Biochemist: The target is the conjugal transfer protein of the Dtr system from Hyphomicrobiales.

Target sequence: MEREFQAARSAERRKDAHEKIQLGGLVAKAGLRDEDKAVLLGLLVEGFETLKISEARERYRQRGKAIFEDDRKAASASDRADGDDDRRVLDTTGW

Starting minibinder: SLPLVPVESEREMLDYIAQNMSEFKDEDEAYEFLFMMLVKNGFFDPYLEETLREFDRIVDKHFN

Computed backbone of the complex, before any changes:
Amino acid sequence: MEREFQAARSAERRKDAHEKIQLGGLVAKAGLRDEDKAVLLGLLVEGFETLKISEARERYRQRGKAIFEDDRKAASASDRADGDDDRRVLDTTGW
Amino acid sequence: SLPLVPVESEREMLDYIAQNMSEFKDEDEAYEFLFMMLVKNGFFDPYLEETLREFDRIVDKHFN
Repeated sequence: MEREFQAARSAERRKDAHEKIQLGGLVAKAGLRDEDKAVLLGLLVEGFETLKISEARERYRQRGKAIFEDDRKAASASDRADGDDDRRVLDTTGW
Repeated sequence: SLPLVPVESEREMLDYIAQNMSEFKDEDEAYEFLFMMLVKNGFFDPYLEETLREFDRIVDKHFN
């Protein structure tokens, strides 16, 4: 009984942690990791209003899918150490 | 407390954390540390589904 209640709350916190981590990953993927927080919030609020239009939502979905697919192709093709100016992959420029 | 260290891959990150699970009081601390390690090392695959699924197993093995 107490164990079941604690397990349910732990599972809820775990789900919350997953979502926060994944959302942070999307912000980073969009190149907005270092953006001013007020600017980021404003962008997201305007984006929320835009997404009420189903045509815009569909365009954003397709754009996001294309980005994910490009990342999968890049990951599959990464048998070279680097192909850039920076030879140290672990440098801050890597990410 | 467990130090935030650079690692070369998500696998190496998971191995480091798995070897040090006794440092965490509960699951919440473990997930906070995972997030801090992702931030430190720049491992932000937007899906992270495989990594998170594997981490859930590590947490369950230790705490449950």

Structural biologist: All structures and binding effects here are computed, not measured.

Biochemist: What happens with the binder edits L52P/N64H?

Structural biologist: They are predicted to weaken binding greatly.

Biochemist: What lies behind that result for L52->P/N64->H?

Structural biologist: L52, in the binder's helix 3, rests against the target's H18, I21 and Q22, while loop residue N64 only grazes target R14. The variant has no reliable bound structure. Proline probably removes packing and disturbs the helix, though the two edits cannot be separated.

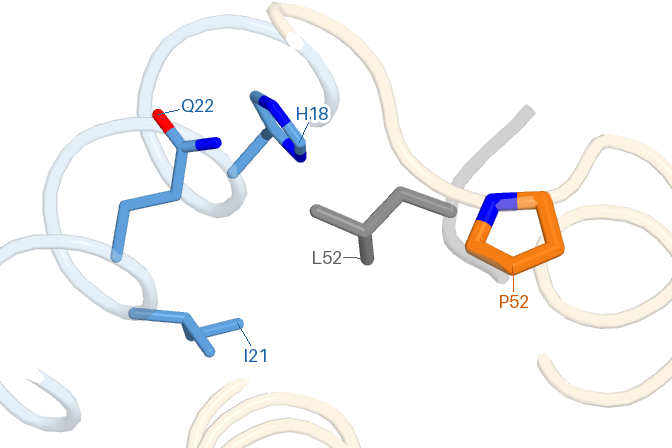
Binder edit L52->P beside target H18, I21 and Q22, with the old side chain gray, the new one orange and target residues blue. These views use one predicted model apiece and draw its polar contacts as dashes; the text counts only contacts that most of the models share.

Biochemist: How does D28->Y/D56->L fare?

Structural biologist: It scores far below the starting design. D28, in helix 2, forms a salt bridge with target R13. D56, in helix 3, pairs with target R14 and hydrogen-bonds to target H18. Neither replacement offers these arginines a negative charge, which may be why the binder can no longer be placed with confidence.

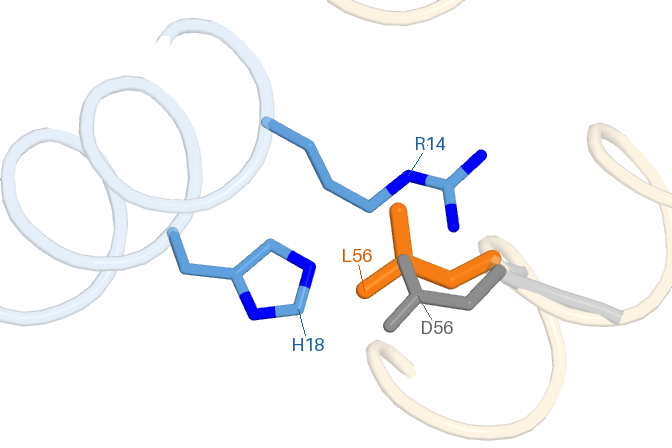
D56->L near target R14 and H18, with the variant overlaid on the earlier pose.

Biochemist: And F44->D/D56->H?

Structural biologist: That pair is predicted to impair binding severely, leaving the pose uncertain. The binder's loop residue F44 lies over target G24, G25 and A28, whose small size leaves room for a ring. Aspartate would put a charge on that surface, while histidine at 56 gives up the charge facing target R14.

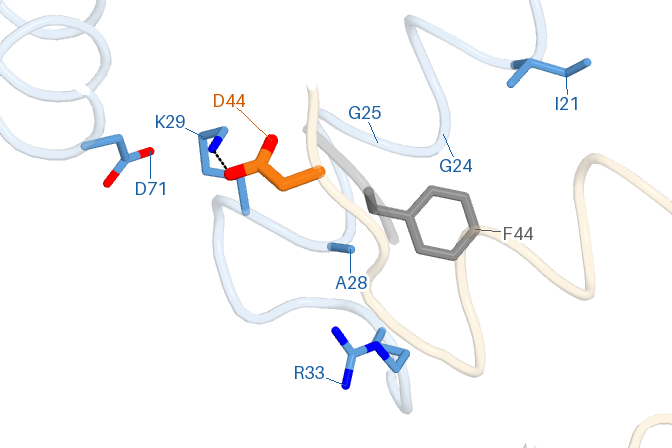
F44->D with target residues including G24, G25, A28 and K29.

Biochemist: What about E49->I/D56->N?

Structural biologist: It scores well below the start, which remains the working design. E49, in helix 3, hardly reaches target Q22. Asparagine at 56 keeps aspartate's size and can hydrogen-bond, but cannot form a salt bridge with target R14. That suggests the charge matters, although there is a second edit and no dependable pose to inspect.

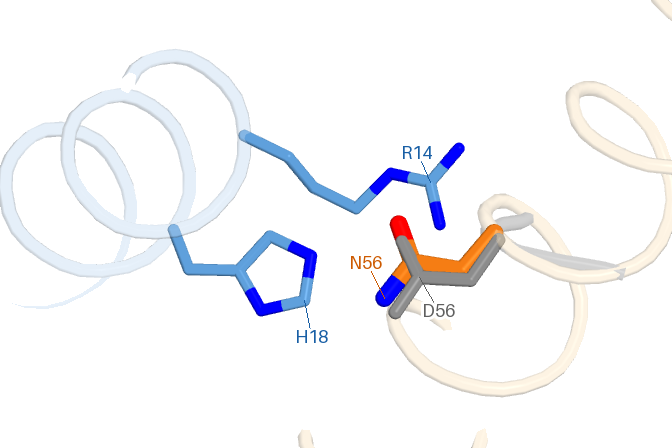
D56->N beside target R14 and H18, with the variant superimposed on the earlier pose.

Biochemist: What does P46->E/L48->I do?

Structural biologist: It is predicted to strengthen binding, and becomes the working design. In the binder's loop, P46 touches target L26, K29 and F68, whereas E46 keeps only F68. In helix 3, L48 just brushes target I21, whereas I48 packs against target Q22.

The pose shifts too. Binder Y31 gains target I21, binder F44 trades target A28 for Q22 and L26, and binder Y47 leaves target F68. The benefit may come from this reseating as a whole.

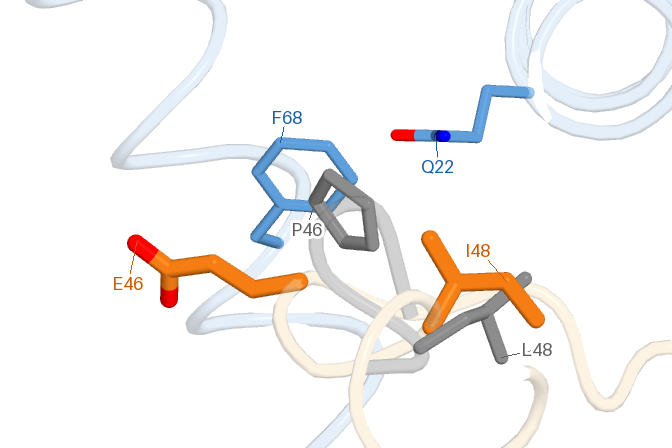
P46->E/L48->I with target Q22 and F68, the old binder overlaid on the new pose.

Biochemist: From there, how does L38->M/F44->I compare?

Structural biologist: It scores far below the working design. Position 38, in helix 2, skims target I21 with either side chain. The pose moves, and I44 keeps the backbone hydrogen bond to target K29 and packs against target G25 and K29, but lacks F44's contacts with target Q22 and L26. A smaller, branched side chain apparently covers this patch less well.

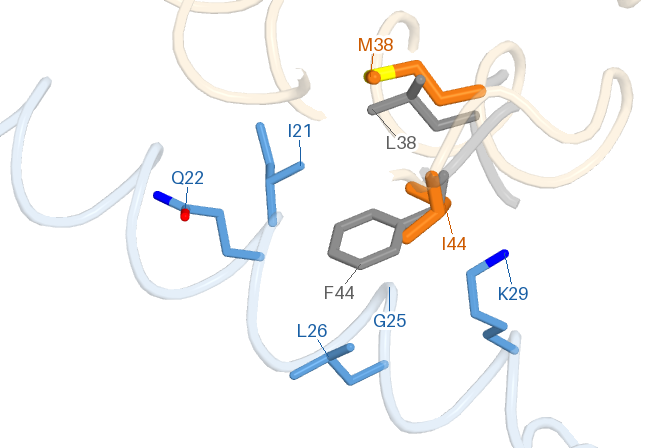
L38->M/F44->I among target I21, Q22, G25, L26 and K29.

Biochemist: What is the prediction for F44->Q/D60->W?

Structural biologist: Binding is predicted to weaken sharply. Glutamine replaces the ring lying on target Q22, G25 and L26 with a flexible polar group. Tryptophan removes the charge with which D60, in helix 3, pairs with target R14. Either loss could explain why no convincing complex emerges.

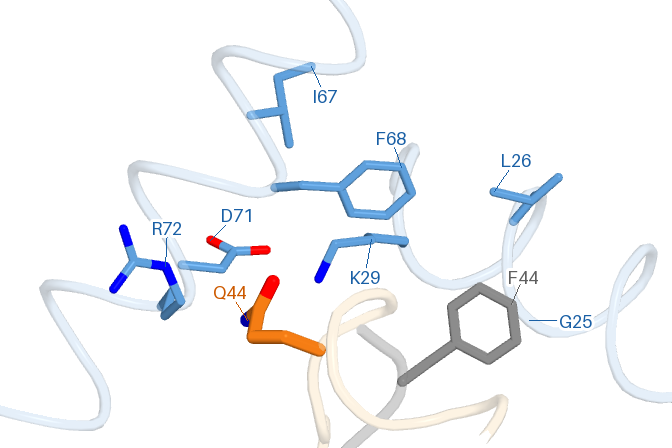
F44->Q near target G25, L26, K29 and F68, with the variant set onto the earlier pose.

Biochemist: And for V39->Q/L52->S?

Structural biologist: This variant scores much below the working design and has no trustworthy pose. V39, in helix 2, sits against target A28 and R33, and binder L52 covers target H18, I21 and Q22. Making both polar probably costs hydrophobic packing in two places.

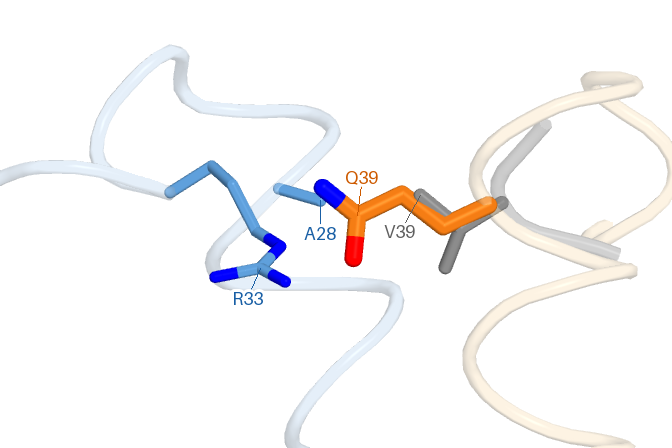
V39->Q next to target A28 and R33.

Biochemist: How about Y31->Q/L52->S?

Structural biologist: It is predicted to impair binding heavily. Y31, in helix 2, hydrogen-bonds to target R14 and lies along target R14, A17 and I21. Glutamine cannot supply that broad surface, and serine is probably too small to stand in for L52. The variant's placement is uncertain, so this is inference from the old contacts.

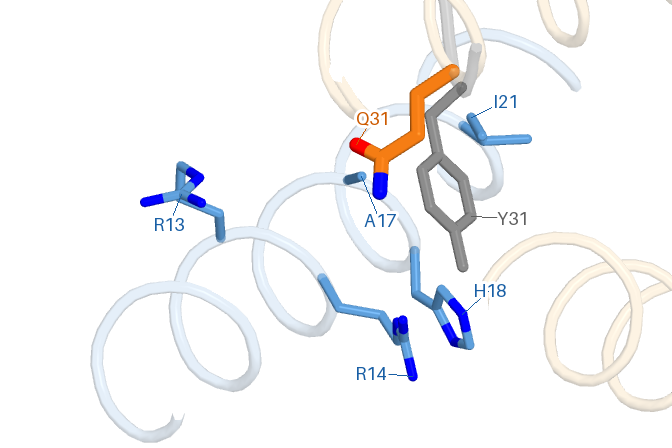
Y31->Q near target R14, A17 and I21, with the variant overlaid on the earlier pose.

Biochemist: What comes of F35->T/L52->H?

Structural biologist: It scores far below the working design, with no clear binding mode. Binder F35, in helix 2, contacts target I21 and G24, and binder L52 meets the same I21 from helix 3. The edits plausibly strip away the nonpolar surroundings that suit this isoleucine.

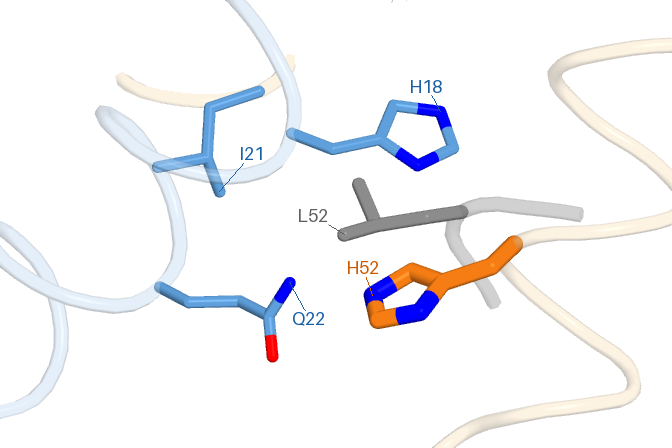
L52->H beside target H18, I21 and Q22, with the variant placed on the earlier pose.

Biochemist: And D15->E/D45->N?

Structural biologist: Together they are predicted to improve binding, and both carry forward. Position 15, in helix 1, has no lasting target contact either way, and loop position 45 only grazes target F68 before and after. Binder E46 gains a salt bridge with target R72. Removing the neighboring charge might help that pairing, but the edited residues' own contacts do not explain the gain.

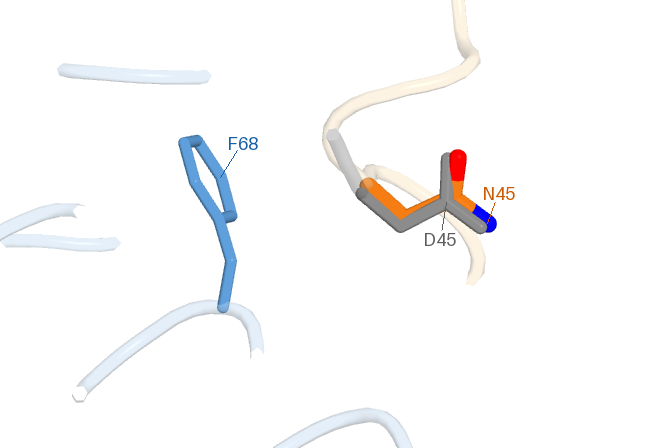
D45->N near target F68.

Biochemist: Where does D28->R/F44->S land?

Structural biologist: It scores far below the new working design, and its pose is unresolved. Binder D28 makes only marginal contact with target R13 here, but arginine could repel it. Serine at 44 is unlikely to fill the ring's place over target Q22, G25 and L26.

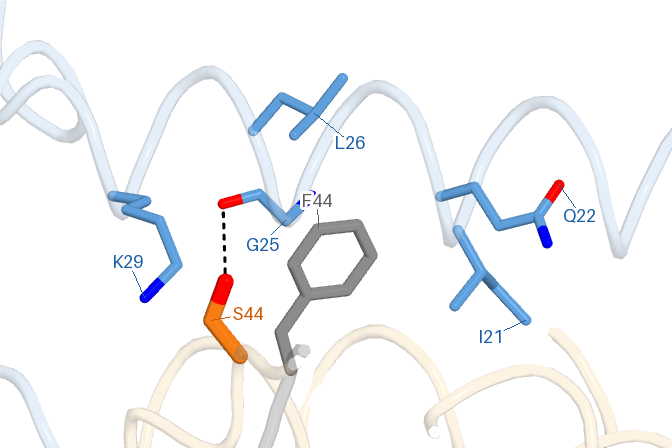
F44->S with target I21, Q22, G25, L26 and K29.

Biochemist: What about E27->K/E46->L?

Structural biologist: The pair is predicted to weaken binding substantially. E27, in helix 2, forms a salt bridge with target R14, whereas K27 puts a positive charge beside it. Binder L46 still touches target F68 but loses the bridge to target R72. Binder Y31 also stops packing against R14, while binder F44 gains F68. Poorer charge matching at both sites is the likely cause.

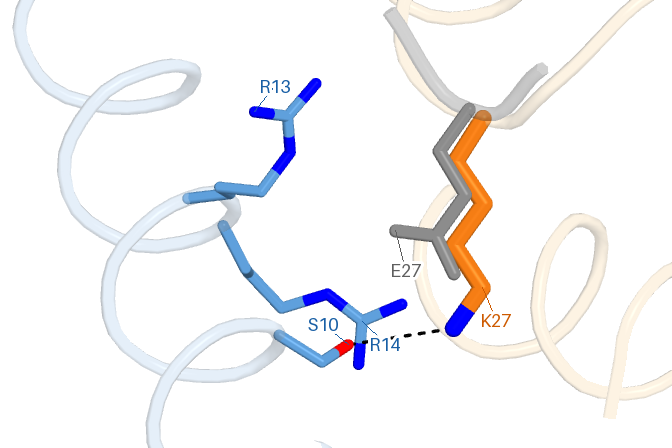
E27->K beside target S10, R13 and R14.

Biochemist: How does M36->E/F43->L fare?

Structural biologist: It scores above the working design and replaces it. M36, in helix 2, has no consistent target contact, but E36 forms a salt bridge with target R33. Loop position 43 makes no steady contact in either form. Elsewhere, binder P6 and K40 now pack against target W95, and K40 adds a backbone hydrogen bond to it. The wider interface probably helps, though neither edit can be credited alone.

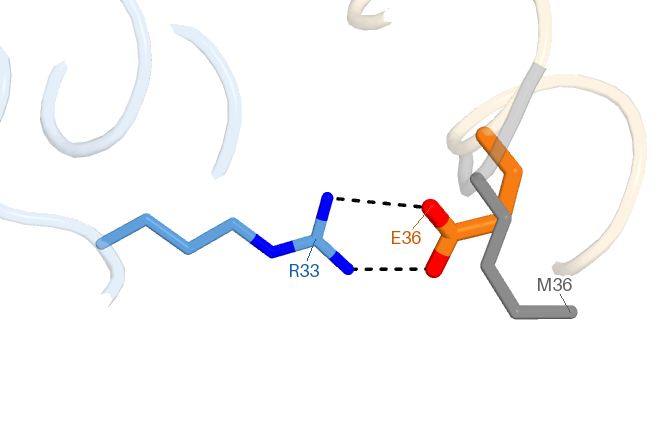
M36->E next to target R33.

Biochemist: What follows from L34->H/K40->T?

Structural biologist: These helix 2 edits are predicted to impair binding greatly. Binder K40 hydrogen-bonds to the backbone of target G94 as well as engaging target W95. T40 keeps none of this, and binder P6 loses W95 too. Position 34 scarcely touches target I21 either way, though histidine might disturb the binder's own packing.

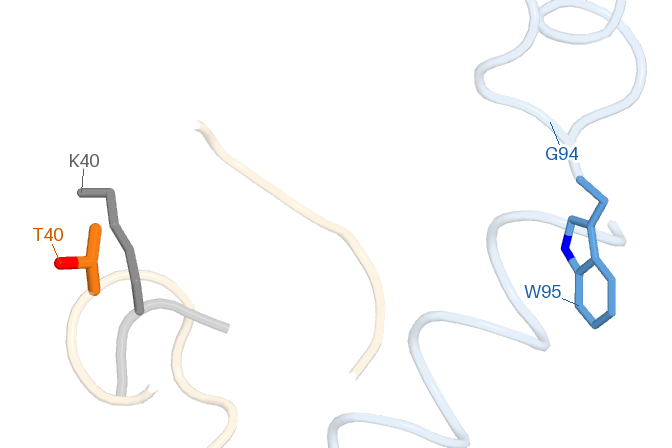
K40->T with target G94 and W95.

Biochemist: And from F35->V/N41->Y?

Structural biologist: The variant scores far below the working design. Binder V35 keeps target I21 but no longer reaches G24. N41, in helix 2, packs against and hydrogen-bonds to target W95, while Y41 has no stable contact. The pose shifts, separating binder P6 from W95 and binder Y31 from target A17, and breaking the bridge from binder E36 to target R33. Binder E8 also approaches the like-charged target D79. The damage appears to spread well beyond the edits.

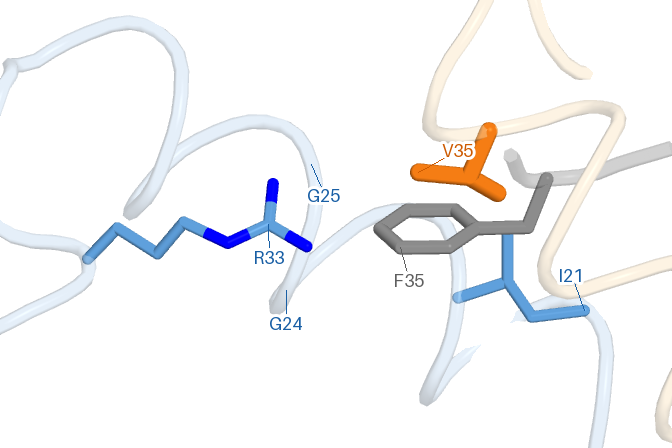
F35->V among target I21, G24, G25 and R33.

Biochemist: What does E36->Y/D60->H do?

Structural biologist: It is predicted to weaken binding, though less drastically. The salt bridges from binder E36 to target R33 and from binder D60 to target R14 both become glancing contacts. Binder V39 gains packing against R33, but the binder loses Y31's hydrogen bond to R14, along with P6's packing and K40's backbone hydrogen bond at target W95. Acids seem to suit these arginines better than rings do.

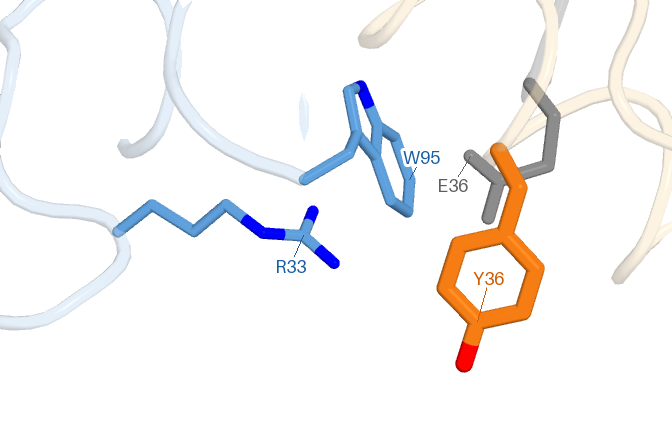
E36->Y near target R33 and W95.

Biochemist: How does E49->Y/L52->H compare?

Structural biologist: It scores much below the working design, without a reliable pose. Binder E49 only skims target Q22, so suspicion falls more on binder L52. A flat, polar histidine may fit poorly against target H18, I21 and Q22, although tyrosine could contribute.

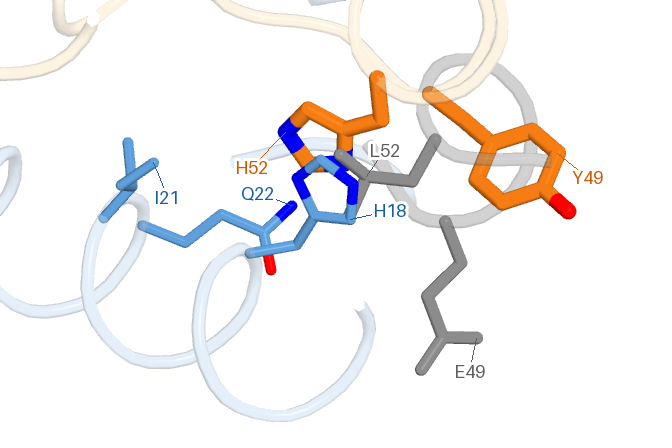
E49->Y/L52->H beside target H18, I21 and Q22.

Biochemist: And D28->L/L52->Y?

Structural biologist: That is predicted to impair binding severely, and no well-defined complex results. Leucine cannot keep binder D28's salt bridge with target R13, and tyrosine may be too bulky for the place binder L52 fills against target H18, I21 and Q22.

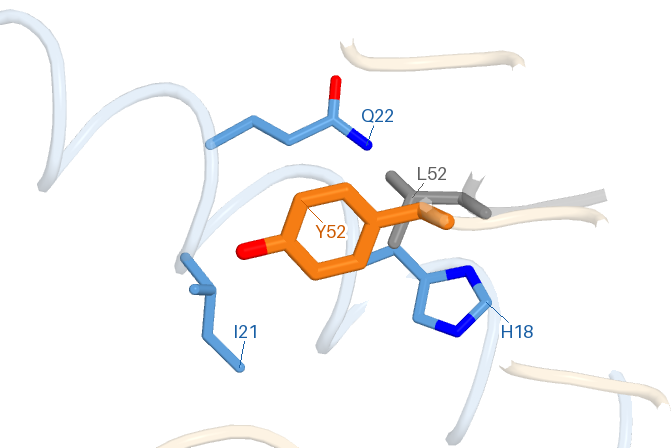
L52->Y with target H18, I21 and Q22.

Biochemist: Which design is best overall?

Structural biologist: The one carrying D15->E/M36->E/F43->L/D45->N/P46->E/L48->I. It scores far above the start, and its interface is predicted with confidence.

Final sequence: SLPLVPVESEREMLEYIAQNMSEFKDEDEAYEFLFEMLVKNGLFNEYIEETLREFDRIVDKHFN

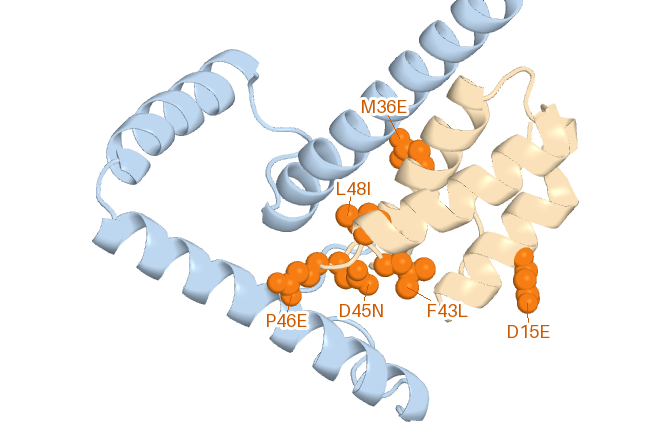
The final complex, with the target pale blue, the binder pale orange and side chains that differ from the start as orange spheres.

Biochemist: So what does this target want from a binder?

Structural biologist: The predictions favor a hydrophobic center along the target helix bearing I21. On the binder, that means aromatic rings at Y31, F35 and F44, and aliphatic side chains at V39, I48 and L52.

Around it, they favor acids facing the target's arginines: binder E27, D56 and D60 for R14, D28 for R13, and E36 for R33. At the edges, binder P6, K40 and N41 gather around target W95, with the latter two supplying hydrogen bonds. Binder E46 rests on target F68, though its bridge to target R72 is not evident in the final model.

Since the edits come in pairs, each position's preference is an inference. Still, the predictions argue against shrinking the central rings, replacing L52 with proline or a polar or bulky residue, swapping out the partners of target W95, and neutralizing or reversing the acids that face the arginines.